# Varying a nanobody against thymidylate synthase

The surface this nanobody covered on its target, a protein annotated as thymidylate synthase, combined an exposed strand edge with neighboring helices and loops. Hydrophobic side chains lay across it, with several glutamates among them.

Target sequence, possibly a single domain: MNSKKLESQILDSSVLVAVSEQVSSDIGGEVVILNLKSGVYHGLNEVGARIWSLIQEAKTVQEVKATLLQEYAVEQEQCDREVQELLQQLQAAELIEVKNETFA

Starting nanobody: QVQLQESGGGLVQPGGSLRLSCAASGFLFRGSSMSWVRQAPGEGREWVSDIKSSGGRTFYADSVKGRFTIARDNVKNTLYLLMDSLKSDDTAVYYCAREPPLGIRGEGPDYDHWGQGTQVTVSS

In silico complex, binder last:
């Protein structure tokens, strides 16, 4: 099944909202998330845990990238790729909602 | 682009030692958990060791515990496997692998990027 056609695009202007149907806990600098709908436990490494903490309040993709560029010694292209990949994984795992403006 | 490049393999006699290196680029190495996985000819891939992000906890397969040491250098973005007391059963291609930033717990490790591998051959 091609799930790409069923998911919202993740743009720099997209607003990221963590779903309410989850419980997360910090274990030694990593985060474990229970998706309450699926019953699946997910684990985030240190950089993933940082991104997760940032989006516990609604944030744009651009804001997340800007924060990581300030906190990590990384180039823009590397940051763009890493953030995009993680957000796609979180969306596919139904741990975030991606909200885009609708144009009529 | 995520890149992982292993080196340091070779031919060694039983009881000998080797140090494997894995140069990493294109991702936030310091924040990533990394593993060594090996594959002997005609066999499936066998997890060897992992090291959690920030130079934290290390874990080893029973078959290598006490003989192998995983380490990382977050300044040089390099993962290491120090192998001592090598046996013929350790002959394999050794891969370094990155755990994805998001994974499923309760199932075995799932790796999103692999190196090309480095051959270790232990024979007299």

All structures and binding outcomes here were predictions about the interface, and none was checked by experiment. Each round changed the working design, meaning the best variant up to that point. Residues are numbered sequentially along each chain, without an antibody numbering scheme.

## CDR1 and CDR3 contacts

Round 1 combined G31→E in CDR1 with I104→V in CDR3. The backbone of G31 had hydrogen-bonded to target N45, and I104 had rested on target V40. The pair was computed to be unfavorable and gave no reliable binding geometry. A glutamate near target E46 or a shorter side chain at V40 could have been responsible, but the effects could not be separated.

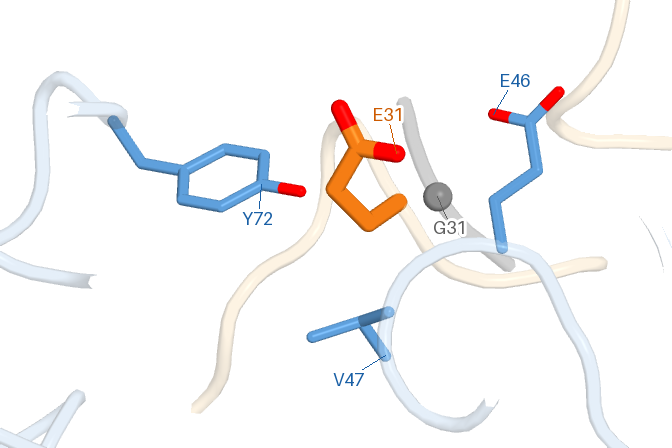
G31→E near target E46, V47 and Y72, with the old side chain in gray, the new one in orange and target residues in blue. Each close-up shows one of several predicted models, with close polar atoms joined by dashes; only those that persist from model to model count as bonds in the text.

Round 2 tried L28→Y in CDR1, where leucine had nestled against target V47 and V74. This variant was predicted to bind more weakly. Its placement was uncertain, so poor accommodation of the larger, more polar ring was only a plausible explanation.

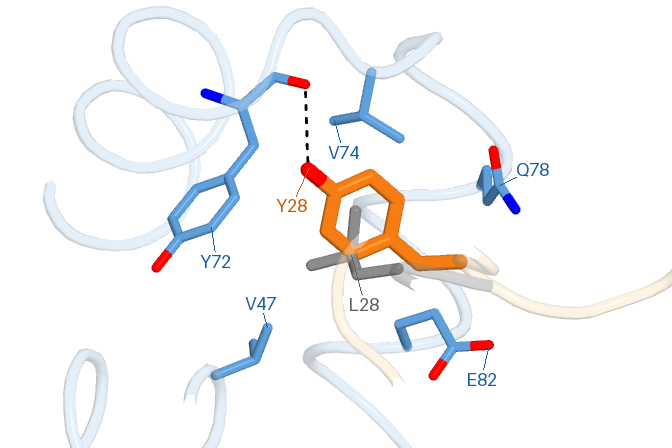
L28→Y beside target V47, Y72, V74, Q78 and E82.

In round 3, L102→V altered a CDR3 residue that had reached into a pocket lined by target H42, L44, Q89, L90 and L95. The modelled interface deteriorated. No dependable contacts could be read, but the shorter valine probably lacked the reach to fill that space.

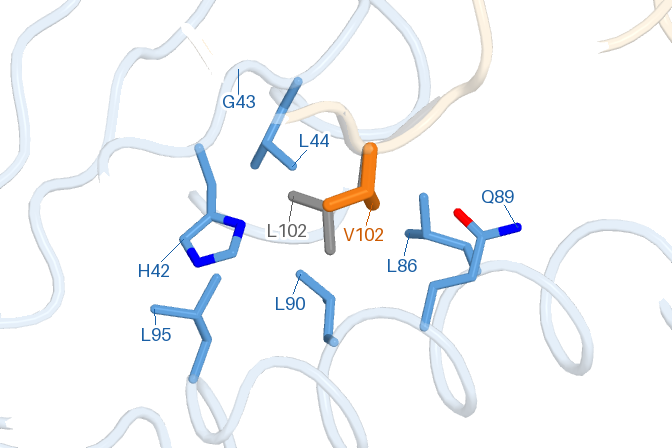
L102→V among target H42, L44, L86, Q89, L90 and L95.

Round 4 made I104→F, replacing the isoleucine that lay against target V40. The change was computed to be unfavorable, and the complex could not be modelled with confidence. Both residues are hydrophobic, which suggested that shape mattered here.

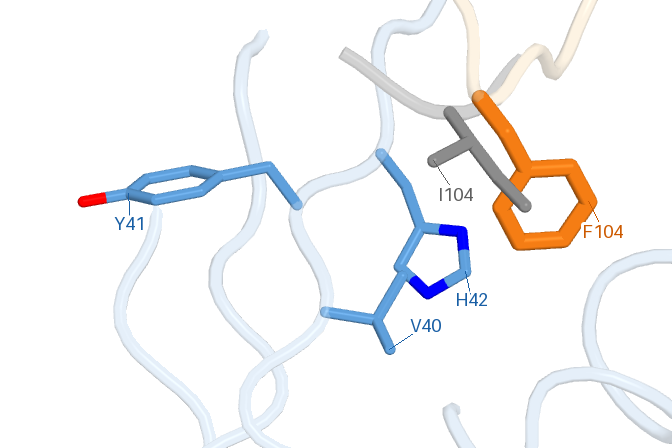
I104→F next to target V40, Y41 and H42.

Round 5 paired P100→L with I104→M in CDR3. The proline had only grazed target Q89, while the isoleucine had covered target V40. Weaker binding was predicted, again without a trustworthy structure. Losing proline's rigidity or isoleucine's branching might have loosened the loop.

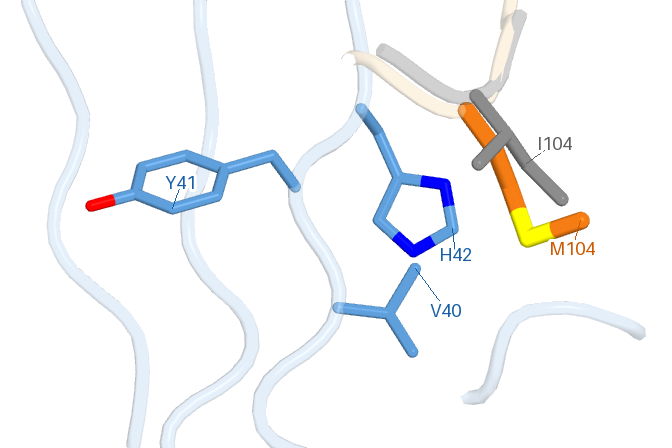
I104→M alongside target V40, Y41 and H42.

Round 6 tested R30→K in CDR1, where arginine had formed a salt bridge with target E46. Predicted binding was essentially unchanged, and the starting sequence remained the working design. Lysine scarcely reached E46, so that salt bridge apparently contributed little.

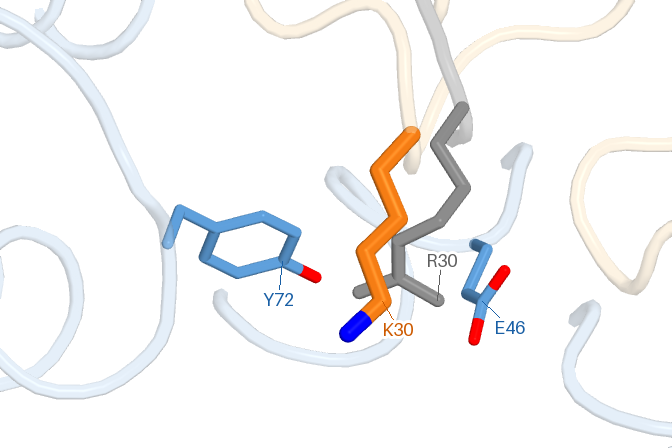
R30→K near target E46 and Y72.

## CDR3 between strand and helix

Round 7 introduced P101→M at a position whose backbone had hydrogen-bonded to the backbone of target N45. The modelled interface improved, and M101 entered the working design. Methionine kept that bond and added side-chain contacts with target N45, E82, E85 and L86, while binder S53 settled against target E46. The long, flexible side chain likely filled space beside the helix that proline had left open.

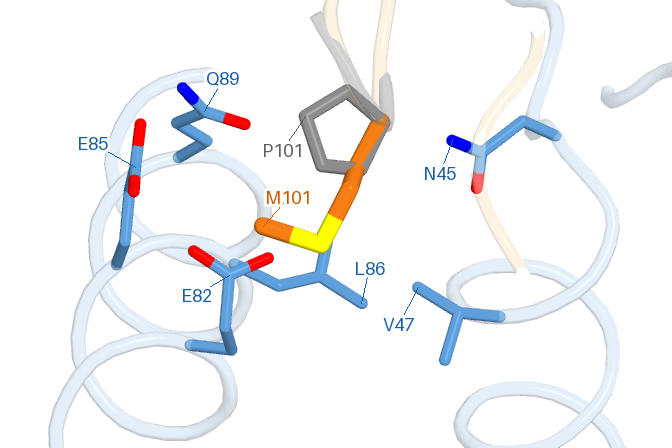
P101→M with target N45, V47, E82, E85, L86 and Q89.

Round 8 changed the next two residues, L102→Y and G103→S. Leucine had contacted target H42, L44, Q89 and L90, and glycine had shared a backbone hydrogen bond with target G43. The variant was predicted to bind more tightly, and both changes were carried forward.

Tyrosine retained those contacts, reached target L86 and hydrogen-bonded to H42, while serine preserved the bond to G43. Binder S33 gained a hydrogen bond to target E30, and M101 met target G48. Binder R98 and M101 lost target E85, and R105 lost target V32. A ring with a polar tip seemed well suited to this partly polar pocket, though the round did not isolate either change.

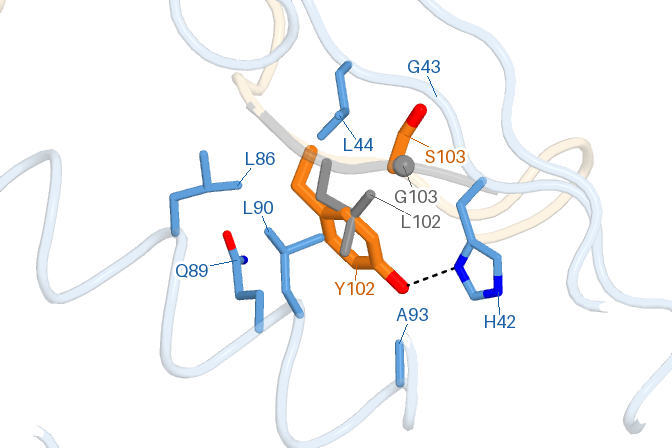
L102→Y and G103→S by target H42, G43, L44, L86, Q89 and L90.

## CDR1 beside the target loop

Round 9 combined F27→L and R30→E. Phenylalanine had leaned on target E82, while arginine, in the current model, had lain against target Y72 and hydrogen-bonded to the E71 backbone. The pair was computed to be about neutral and was not kept.

Leucine only brushed target Q78 and E82, whereas glutamate stayed against Y72 and bonded to the backbone of target A73. Binder L28 gained a backbone hydrogen bond to E82, Y102 reached target A93, and M101 lost target G48. Together with the lysine variant, this suggested that position 30 had no strict charge requirement, although offsetting effects were possible.

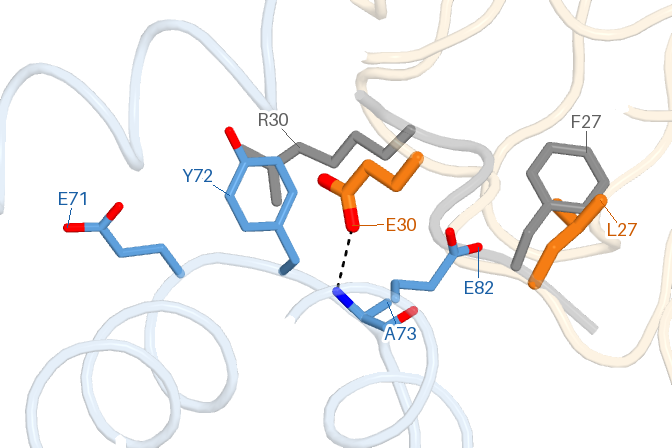
R30→E and F27→L near target E71, Y72, A73 and E82.

## In and around the CDR3 pocket

Round 10 made Y102→A, replacing the ring that had bonded to target H42 and contacted L44, L86, Q89 and L90. The modelled interface deteriorated sharply. Alanine made only glancing contact with target G43, L44, L86 and Q89, and binder M101 lost target G48. As with valine, a small residue probably left the pocket underfilled.

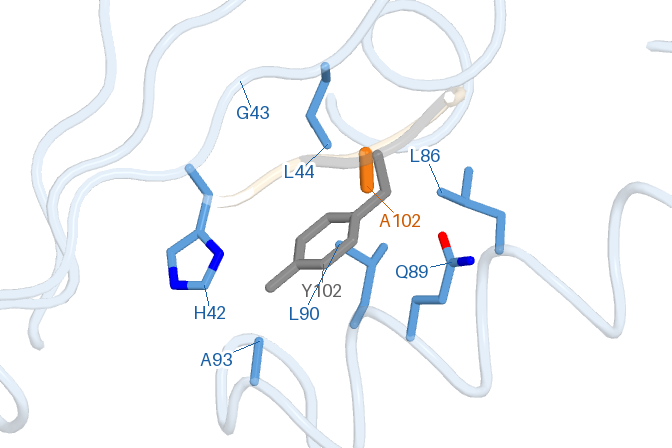
Y102→A among target H42, L44, L86, Q89 and L90.

Round 11 tested P100→L alone, at a proline that now lay just within reach of target N45. It was computed to be unfavorable. Leucine made equally little contact, and although binder R105 gained contacts with target H42 and G43, binder D112 came close to the like-charged target E85. Proline's contribution was probably to shape the loop.

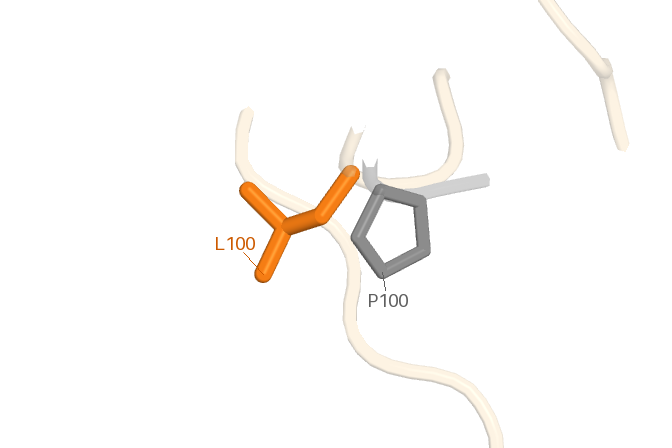
P100→L, with no target residue close enough to be drawn.

## CDR2 and CDR1 around target E46 and Y72

In round 12, S53→G removed a CDR2 side chain that had touched and hydrogen-bonded to target E46. The variant was predicted to bind more tightly and became the working design. Glycine hardly contacted E46, and binder G31 lost a backbone hydrogen bond with target V47. However, binder R57 gained a salt bridge to target E30, and L28 reached target Y72. The extra room or backbone freedom may have let the loops seat better.

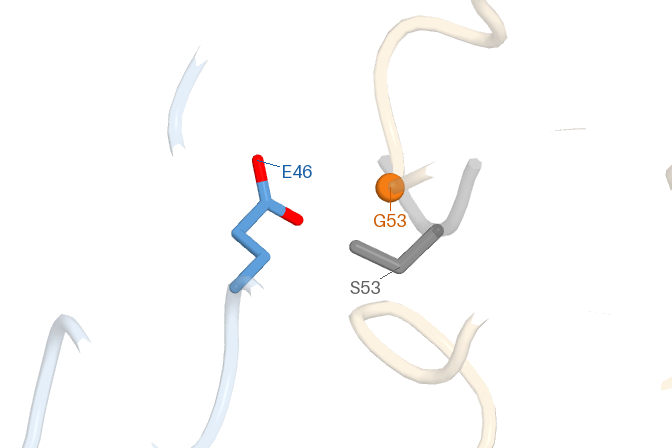
S53→G beside target E46.

Round 13 tried G31→K, where glycine had made only light contact with target N45, E46 and V47. Much weaker binding was predicted. Lysine lay against target Y72, but binder S54 lost its hydrogen bond to E46, and R57 lost its links to target G28 and E30. Binder E99 also approached the like-charged E30. A side chain here seemed to push CDR2 out of position.

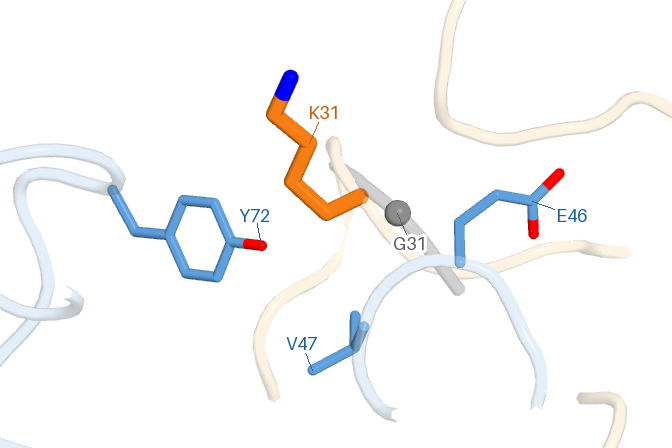
G31→K near target E46, V47 and Y72.

Round 14 joined G31→N with R105→E in CDR3. Glycine had skimmed the same target residues, while arginine had rested on target Y41 and paired with its backbone. The combination was computed to be strongly unfavorable.

Asparagine hydrogen-bonded to target E46 and touched Y72, and glutamate kept both interactions with Y41. Yet binder R30 lost target E71 and Y72, and R57 lost its salt bridge to target E30. Crowding at position 31 and added negative charge near an acidic surface could each have contributed.

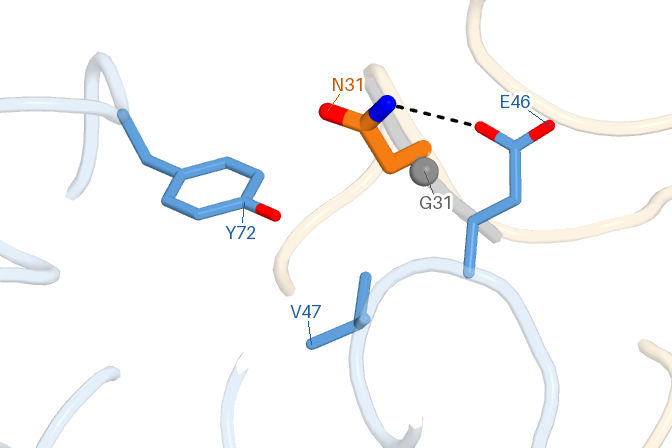
G31→N with target E46, V47 and Y72.

Round 15 made F27→R, replacing the CDR1 ring that had rested against target E82. The modelled interface deteriorated. Arginine contacted target V74 instead of forming a salt bridge with E82. Binder R105 gained contact with target G43, and M101 lost target G48. Since leucine had been tolerated alongside R30→E, a hydrophobic residue seemed the better match here.

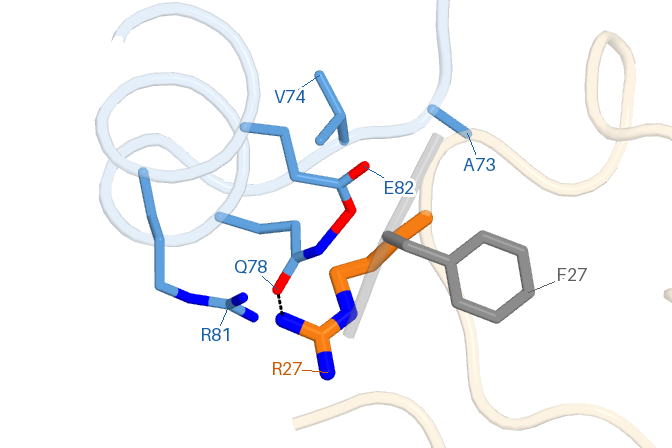
F27→R by target A73, V74, Q78, R81 and E82.

Round 16 tested G31→T at the glycine bordering target N45, E46 and V47. This variant was predicted to bind far more weakly. Threonine pressed against target E46, V47 and Y72, but binder S54 and R57 lost the same polar interactions as in the lysine variant. Even a modest side chain apparently disturbed the seating of the neighboring loop.

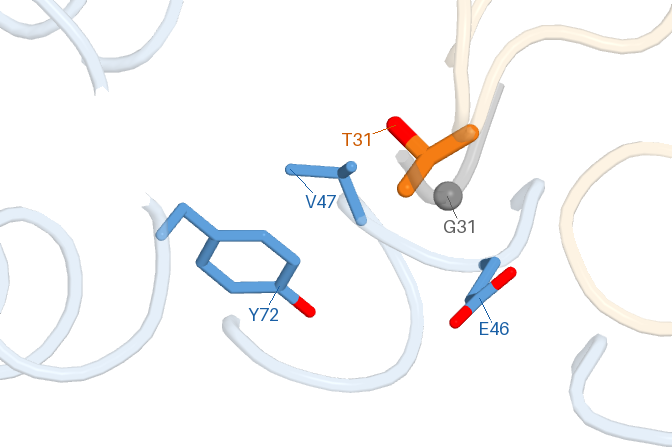
G31→T next to target E46, V47 and Y72.

## The whole interface

The best design carried P101→M, L102→Y, G103→S and S53→G. It was computed to be far more favorable than the start, and its interface was modelled with confidence.

Final sequence: QVQLQESGGGLVQPGGSLRLSCAASGFLFRGSSMSWVRQAPGEGREWVSDIKGSGGRTFYADSVKGRFTIARDNVKNTLYLLMDSLKSDDTAVYYCAREPMYSIRGEGPDYDHWGQGTQVTVSS

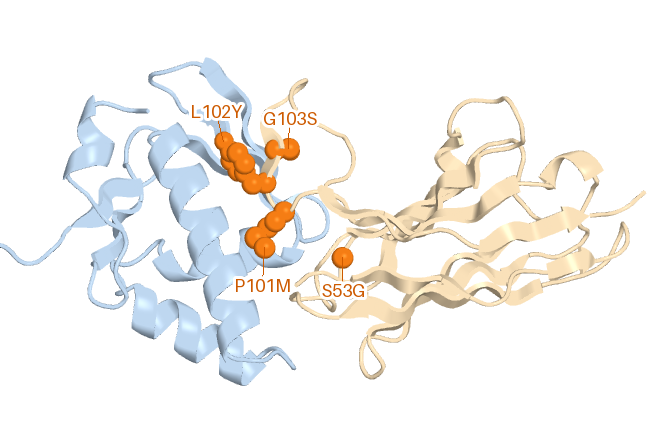
The final complex, with the target in pale blue, the binder in pale orange and side chains that differ from the start as orange spheres.

The predictions favored a CDR3 that hydrogen-bonded through its backbone at positions 101, 103 and 105 to target N45, G43 and Y41. On that framework, they favored a long hydrophobic residue at 101 and a large one at 102, with tyrosine doing best alongside serine at 103. Proline at 100 and isoleucine at 104 were worth keeping, though 104 was varied only in the starting design.

In CDR1, the models favored hydrophobic residues at 27 and 28, particularly leucine at 28 against target V47 and V74, while position 30 appeared tolerant. Glycine did best at both 31 and 53. Around these positions, binder S33 and R57 engaged target E30, S54 engaged target E46, and R98 engaged target E82.

The predictions argued against shrinking 102, placing an aromatic ring at 28 or 104, or putting arginine at 27 simply because the target was acidic. They also disfavored every variant with a side chain at 31, where any new local contacts came with the loss of polar interactions elsewhere.